# A nanobody against a RelE/ParE family toxin

The target was a type II toxin-antitoxin system RelE/ParE family toxin from Verrucomicrobiota: MSRTLLYHSAIQREIRGILNYYEDISEQLADDFWDELTSAFDYARRFPFLHHFDPSGRRRCNLKRFPYHFLFLVTDLEIKVTVVRHNSRNPDYGALRR

The starting nanobody, numbered sequentially like the target, was: QVKLEESGGGLVQAGGSLRLSCAASGSITSIFFMGWFRQAPGKEREFVADIIVKNGLEYYADSVKGRFTIYRDNYKNTVYLQMNSLKPEDTAVYYCNAWGKKGAKDYWGQGTQVTVSS

The predicted pose of the binder on its target:
């Protein structure tokens, strides 16, 4: 069964900020980040239970090439991405979003 | 540049259905998201649904989840919003939106009116 992917209202702003940062360095870095992030979203949607828990109790996906991760919630019908943040960000940032 | 053209709006009875279309043209390979916002008279423009262009993953506002479906035609640069079980509170101008490369640049269509009568 394929779950619907949802995101918290802050996710688009977080993604835009990261893409703008990488685009200022090079268009290729922004493209690579986008490719990895969107592939990771799809993997989390398809295989949510293969993902480790963050200390906040949310499921976590770490990107491989980029120092970012996202947290997500899983229900019977849905996967909701609640934060996309830098690995060095305060671990409380966005951790309690629903 | 990207141009967005909406169509499919109109008047419909409560409980009815409509399908909106948004055709993108121009520099469309640079688009990350396509989707829909709406604005009722006297209200702020609000998010309805979007889709990640690269992989087709869909996102919905809570108010339309289960009633609206966003999808795309992979051979055309067109995104659709299937709106079912329409309510009078869905009455609004619906705007196609695309966001892509070159920073936080938003592209907007001209809007299409959806009116749901009780």
């Amino acid at each position: 069964m394929s779950r619907t992917l949802l995101y918290h209202s802050a996710i688009q702003r977080e993604i835009r900020g990261i893409l703008n940062y990488y685009e200022d360095i090079s268009e290729q870095l922004a493209d690579d980040f986008w490719d990895e992030l969107t592939s990771a979203f799809d993997y989390a949607r398809r295989f949510p239970f293969l993902h480790h828990f963050d200390p906040s109790g949310r499921r976590r996906c770490n990107l491989k090439r980029f120092p970012y991760h996202f947290l997500f919630l899983v229900t019977d019908l849905e996967i909701k991405v609640t934060v996309v943040r830098h690995n060095s960000r305060n671990p409380d940032y966005g951790a309690l979003r629903r | 540049q990207v141009k967005l053209e909406e169509s499919g709006g109109g008047l419909v009875q409560a409980g009815g259905s409509l399908r909106l279309s948004c055709a993108a043209s121009g520099s469309i390979t640079s688009i990350f998201f396509m989707g829909w916002f709406r604005q009722a008279p006297g209200k702020e423009r609000e998010f309805v649904a979007d889709i990640i262009v690269k992989n087709g993953l869909e996102y919905y506002a809570d108010s339309v989840k289960g009633r609206f479906t966003i999808y795309r035609d992979n051979y055309k640069n067109t995104v659709y919003l299937q709106m079912n079980s329409l309510k009078p509170e869905d009455t609004a101008v619906y705007y196609c939106n695309a966001w892509g490369k070159k920073g936080a640049k938003d592209y907007w269509g001209q809007g299409t009116q959806v009116t749901v009568s009780s």

All structures and mutational effects here were inferred from computer predictions, not measured.

## CDR2 and the target's N-terminal strand

The first variant, Ile52Tyr + Tyr59Leu in CDR2, performed about as well in silico as the starting design, which remained the current lead. The nanobody shifted on the toxin. Its residue 52 kept target Trp34 but lost Thr38, while residue 59 held on to target Tyr7 and exchanged Leu6 for Gln12. Gains and losses may have cancelled out.

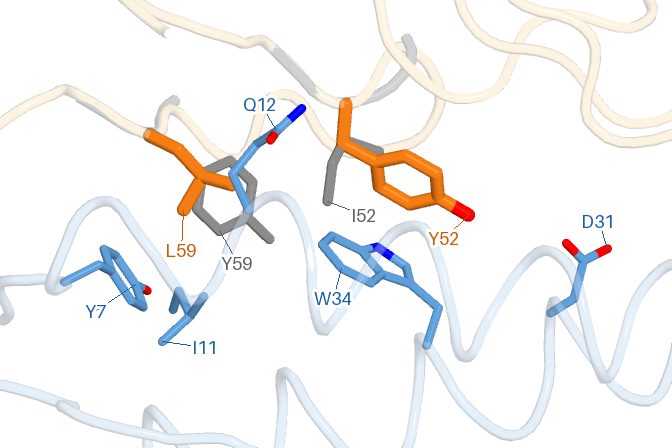
Ile52Tyr + Tyr59Leu near target Tyr7, Gln12 and Trp34, with the old binder laid onto the new pose, old side chains gray, new ones orange and target residues blue. Each close-up shows one of several predicted models, with close polar atoms joined by dashes; the discussion ignores those that don't recur across predictions.

Phe33Pro + Tyr59Arg underperformed in silico and could not be placed with confidence. The binder's Phe33, in CDR1, had rested against target Gln12 and Trp34, and its Tyr59 against Leu6 and Tyr7. Either a backbone-constraining proline or a charge on that largely nonpolar patch could have been responsible.

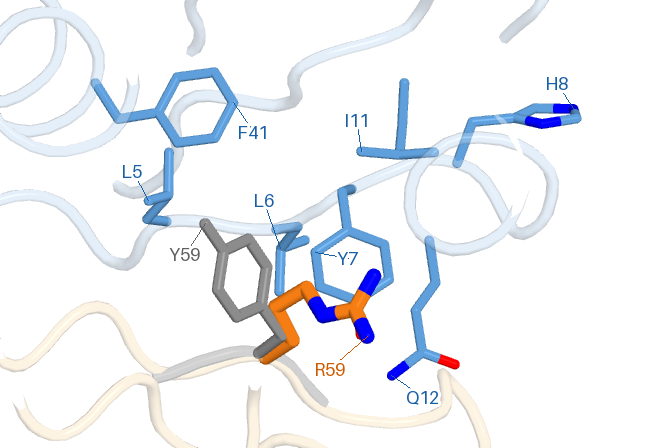
Tyr59Arg near target Leu5, Leu6, Tyr7 and Phe41, with the variant laid onto the earlier pose.

Tyr59Met alone outperformed the starting design in silico and became the current lead. Methionine kept target Tyr7 and gave up Leu6 for Leu5 and Phe41, suggesting that a flexible, nonpolar chain suited the surface where strand meets helix. Elsewhere, binder Phe37 reached target Gln12, and binder Asn97 hydrogen-bonded to target Arg16.

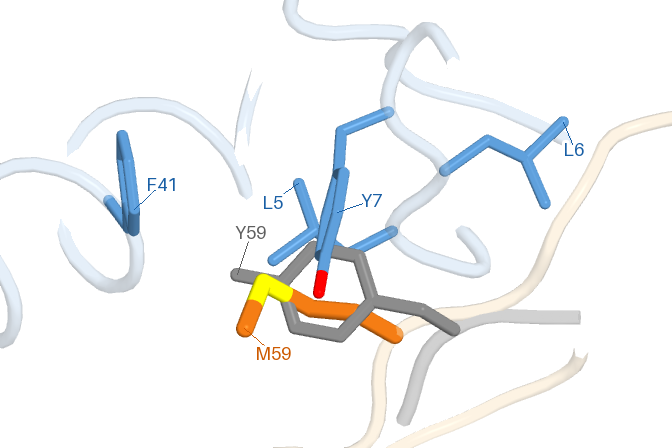
Tyr59Met with target Leu5, Leu6, Tyr7 and Phe41.

## The helical face around target Trp34

With Lys54His + Asn97Lys, the design underperformed the current lead in silico by a wide margin, and its binding mode became uncertain. CDR2's Lys54 had formed a salt bridge with target Asp35, and CDR3's Asn97 had bonded to target Arg16. A lysine beside that arginine might be repelled, though this pair could not separate the two effects.

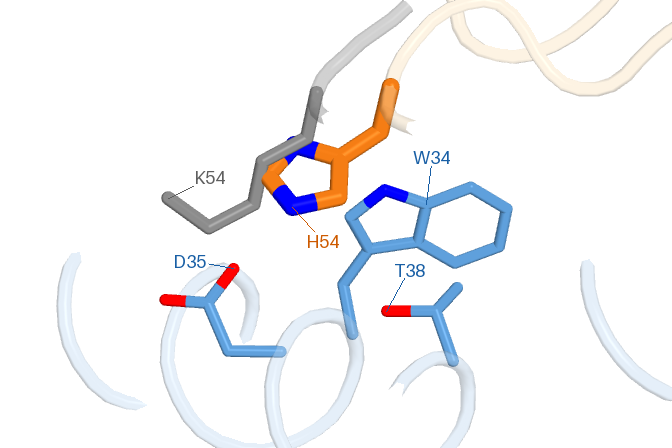
Lys54His near target Trp34, Asp35 and Thr38.

Phe32Val + Trp99Leu underperformed in silico, again without a reliable pose. CDR1's Phe32 had lain against target Leu19 and Trp34, and CDR3's Trp99 across Arg16, Leu19 and Asn20. Both rings bordering target Leu19 had gone at once, and neither mutation could be singled out.

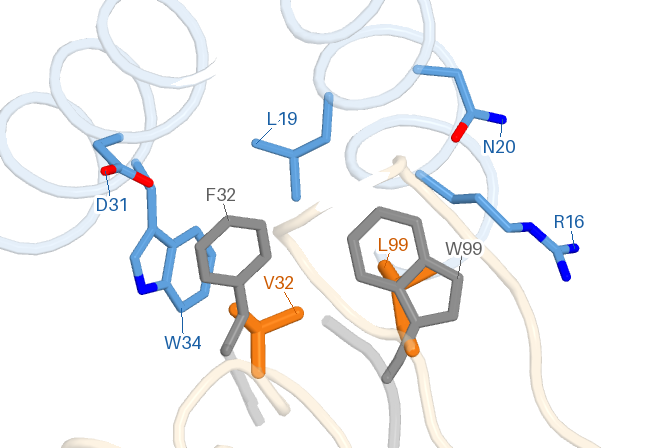
Phe32Val + Trp99Leu near target Arg16, Leu19, Asn20 and Trp34.

Phe32Ala + Met59Phe greatly outperformed the current lead in silico and replaced it. Binder Phe59 covered target Leu5, Leu6, Tyr7 and Phe41, uniting the partners of tyrosine and methionine, as might be expected of a fully nonpolar ring. Binder Ala32 kept target Trp34 but released Leu19, and binder Lys102 lost a backbone hydrogen bond to target Glu23. The gain belonged to the pair, and both mutations were carried forward.

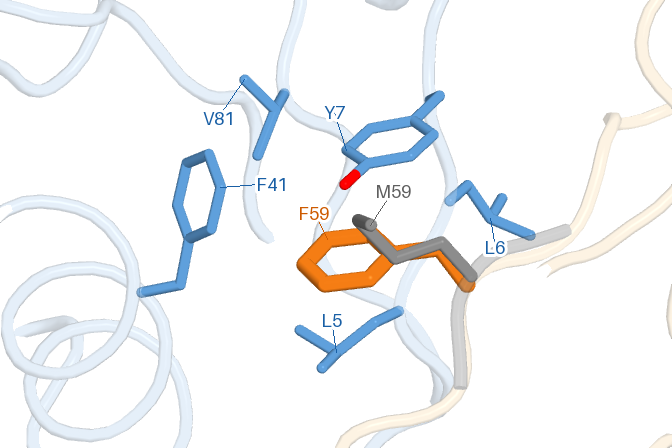
Met59Phe with target Leu5, Leu6, Tyr7, Phe41 and Val81.

Asn55Gln + Trp99Val underperformed severely in silico, leaving no trustworthy complex. CDR2's Asn55 had hydrogen-bonded to the backbone of target Thr38, a geometry that a longer amide might miss. Valine also offered much less surface than tryptophan to target Arg16, Leu19 and Asn20.

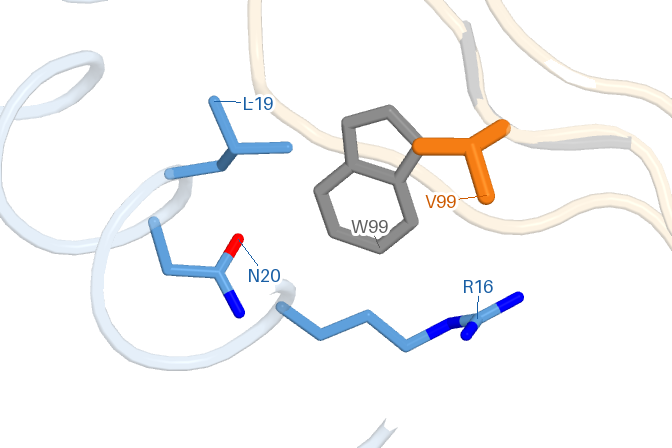
Trp99Val near target Arg16, Leu19 and Asn20, with the variant laid onto the earlier pose.

On its own, Lys54His matched the current lead in silico and was not kept. Histidine lost the salt bridge to target Asp35 and only grazed Thr38. That bridge therefore looked dispensable, which cast suspicion on Asn97Lys in the earlier pair, although the background had since changed.

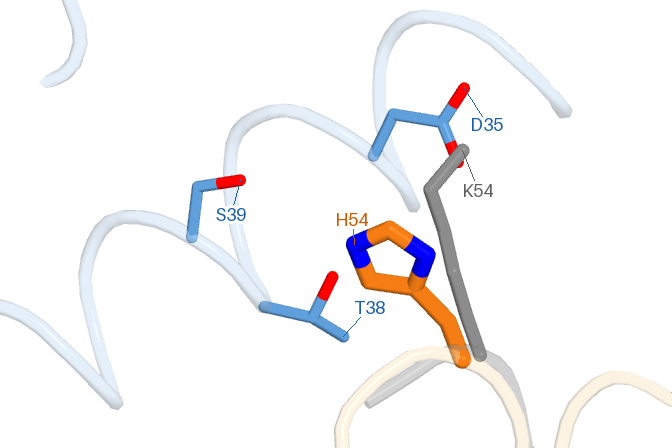
Lys54His near target Asp35, Thr38 and Ser39.

Leu57Gly + Ala104Val fell far short in silico, underperforming the current lead. CDR2's Leu57 had nestled against target Leu5, Phe41, Asp42 and Arg45, whereas glycine merely brushed Leu5 and Tyr7. CDR3's Ala104 had met target Asn20 and Glu23, but valine found no lasting partner. The nanobody moved, and its framework residues Phe37 and Phe47 lost contacts. Removing the leucine's hydrophobic bulk was a plausible, unisolated cause.

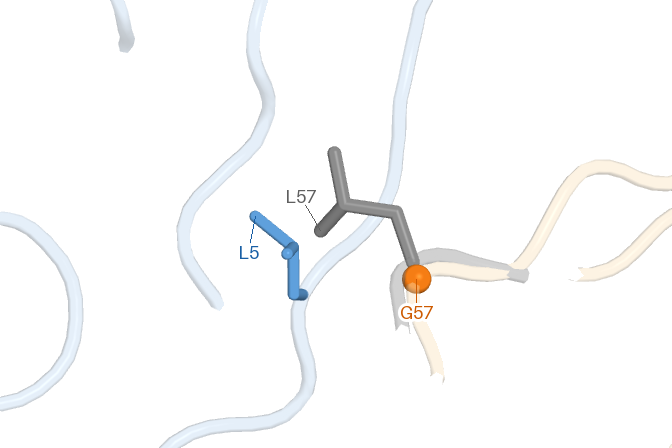
Leu57Gly near target Leu5, with the old binder laid onto the new pose.

## CDR1 and CDR3 against the helices

Gly103Leu in CDR3 made no appreciable difference in silico and was set aside. The glycine's backbone hydrogen bond to target Glu23 gave way to a glancing contact, so that bond seemed to contribute little.

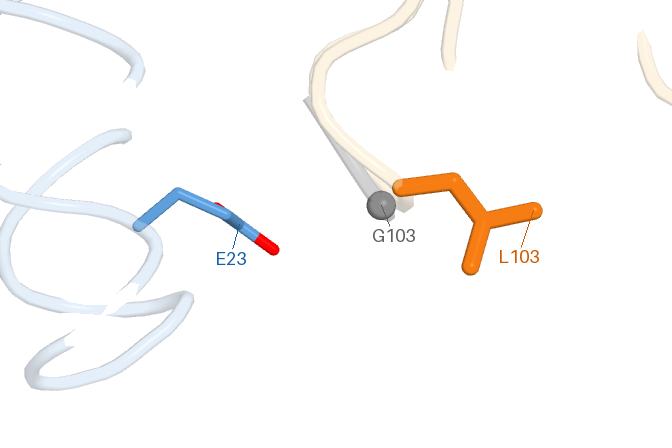
Gly103Leu beside target Glu23.

Ala32Val drastically underperformed in silico, and the prediction no longer settled on a pose. The binder's alanine had sat against target Trp34. Size alone was a poor explanation, since phenylalanine had been accommodated there earlier. Valine's branching next to the backbone may instead have disturbed the loop or its fit against the tryptophan.

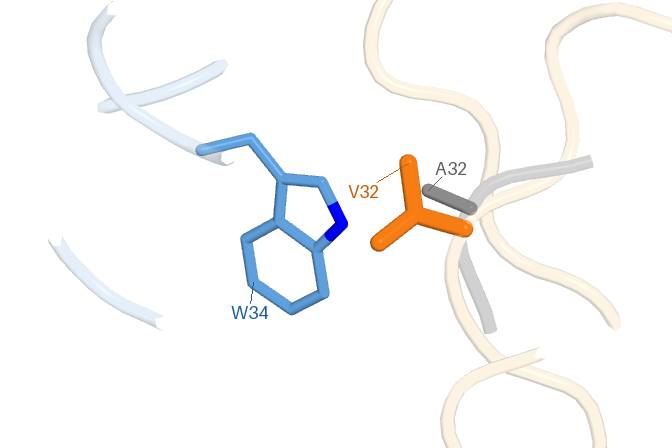
Ala32Val beside target Trp34, with the variant laid onto the earlier pose.

Trp99Leu + Ala104Tyr outperformed the current lead in silico and took its place. Binder Leu99 retained only a faint contact with target Leu19. Binder Tyr104, however, left alanine's site by target Asn20 and Glu23 to pack against Leu19, Ala30, Asp31 and Trp34, and hydrogen-bonded to Asp31. Binder Phe33 also regained target Gln12. The tyrosine may have taken over covering Leu19 from the tryptophan, support that the earlier Trp99Leu variant lacked, but the two mutations were not separated.

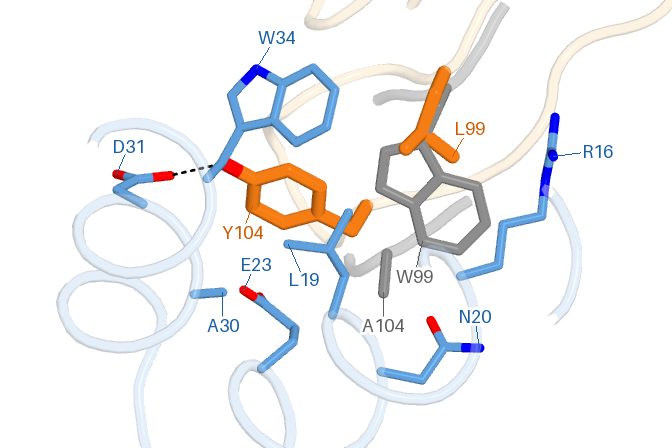
Trp99Leu + Ala104Tyr with target Arg16, Leu19, Ala30, Asp31 and Trp34.

Next, Tyr104Arg underperformed the new lead in silico. Arginine lay against target Asn20 and Glu23, abandoning the Leu19 and Trp34 patch and the bond to Asp31, while binder Asp106 stopped packing on target Arg16. Despite the nearby acids, this site appeared to prefer a hydrogen-bonding aromatic ring to a positive charge.

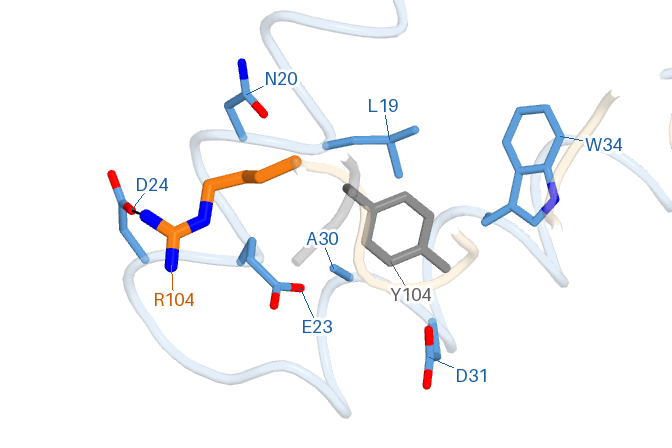
Tyr104Arg near target Leu19, Asn20, Glu23, Asp31 and Trp34.

The variant Ala32Val + Lys102Arg underperformed in silico. Binder Val32 still touched target Trp34, and CDR3's Arg102 turned a marginal contact with target Glu27 into a salt bridge. Other contacts appeared too, although binder Phe33 lost target Gln12. The contacts did not readily explain the decline, but valine's earlier showing made it the likelier cause.

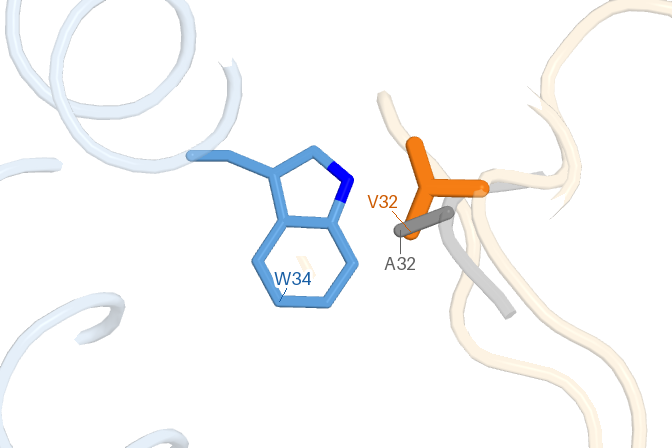
Ala32Val against target Trp34.

Ile28Thr + Lys102Arg ran level with the current lead in silico and was not adopted. CDR1's residue 28 had no consistent target contact in either form, and this time binder Arg102 only skimmed target Glu27, as lysine had. Its salt bridge was evidently not a dependable feature.

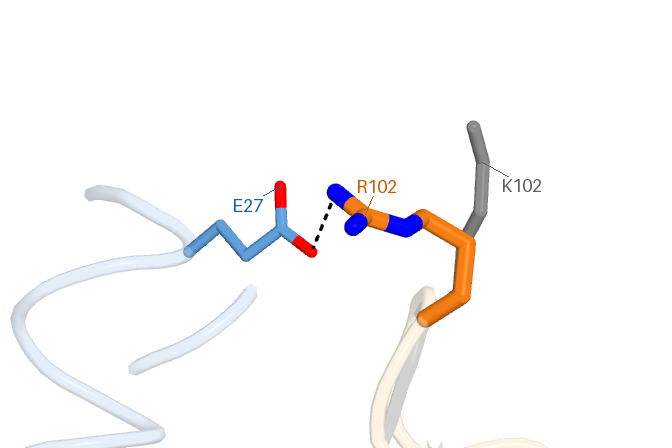
Lys102Arg near target Glu27.

## Contacts around target Thr38 and Phe41

Asn55Arg underperformed heavily in silico, with no convincing pose. It replaced the short binder amide that had bonded to the backbone of target Thr38. Together with the glutamine variant, this suggested a site needing a compact hydrogen-bonding group, even with the target's acidic Asp42 nearby.

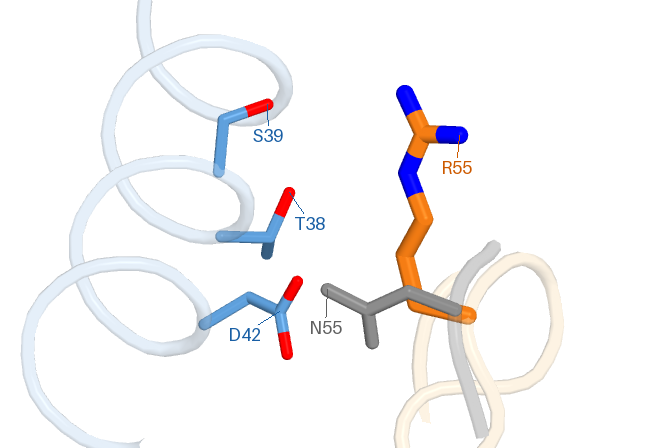
Asn55Arg near target Thr38, Ser39 and Asp42, with the variant laid onto the earlier pose.

For Ala32Val + Lys101Arg, the underperformance in silico was large. Binder Val32 stayed on target Trp34, and CDR3's Arg101 formed a salt bridge with target Asp31, where lysine had made only light contacts. Over in CDR2, however, Asn55 lost its bond to target Thr38 and Leu57 lost target Phe41. Those losses may have outweighed the bridge, and valine was again a suspect.

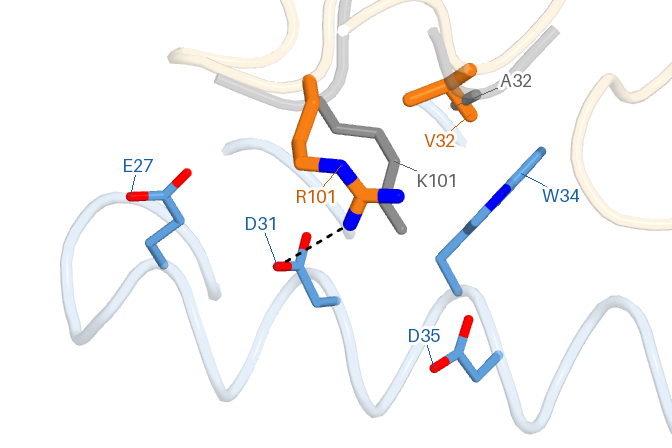
Ala32Val + Lys101Arg near target Glu27, Asp31, Trp34 and Asp35.

Phe59Ser underperformed sharply in silico. Serine still reached target Leu5 and Tyr7 but not Leu6 or Phe41, and the binder's Phe33 and Lys54 lost packing on target Gln12 and Asp35, respectively. A small polar side chain presumably left the hydrophobic patch poorly covered.

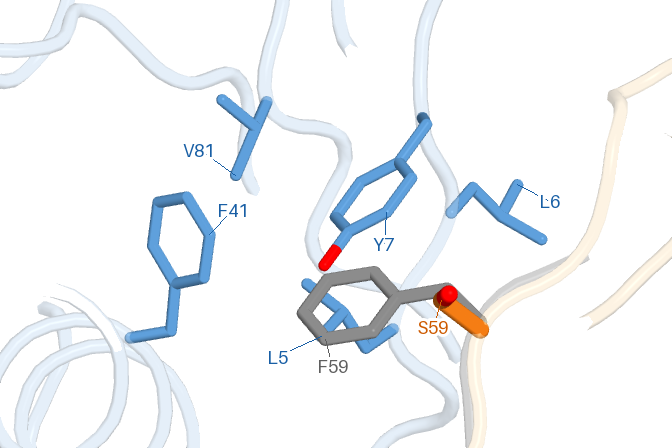
Phe59Ser with target Leu5, Leu6, Tyr7, Phe41 and Val81.

## What this target wants from a binder

The best design carried Phe32Ala + Tyr59Phe + Trp99Leu + Ala104Tyr and far outperformed the start in silico, with a confidently predicted interface: QVKLEESGGGLVQAGGSLRLSCAASGSITSIAFMGWFRQAPGKEREFVADIIVKNGLEFYADSVKGRFTIYRDNYKNTVYLQMNSLKPEDTAVYYCNALGKKGYKDYWGQGTQVTVSS

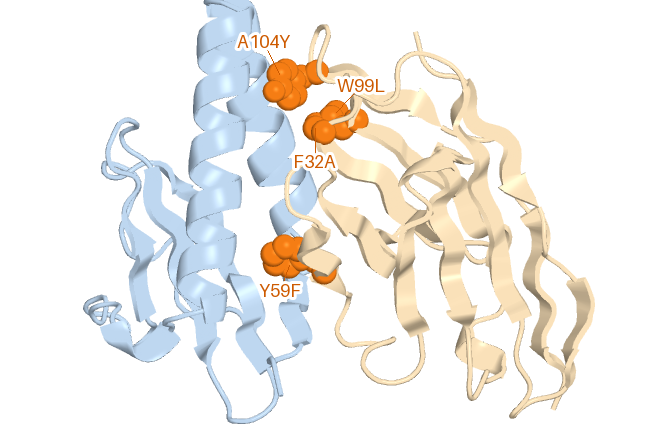
The whole final complex, with the target pale blue, the binder pale orange and side chains that differ from the start as orange spheres.

The predictions favored covering two hydrophobic patches. Around target Leu5, Leu6, Tyr7 and Phe41, they favored a large nonpolar side chain at binder position 59, with phenylalanine in the best design and Leu57 alongside. Around target Leu19 and Trp34, they favored Tyr104, able both to pack and to bond to target Asp31, combined with Leu99 and a small Ala32.

They also favored keeping the short binder amide Asn55 against the backbone of target Thr38. Binder Asn97 and Asp106 held target Arg16, Phe33 and Ile52 flanked target Trp34, and framework Tyr60 paired backbone to backbone with the target's strand, though none of these was tested alone.

The predictions argued against valine at binder position 32, longer side chains at 55, a small polar residue at 59 and arginine at 104. Less directly, they disfavored glycine at 57 and lysine at 97. Salt bridges to the acidic helical face seemed to count for little: losing the one to target Asp35 was tolerated, and new ones to Glu27 or Asp31 did not rescue variants carrying Val32.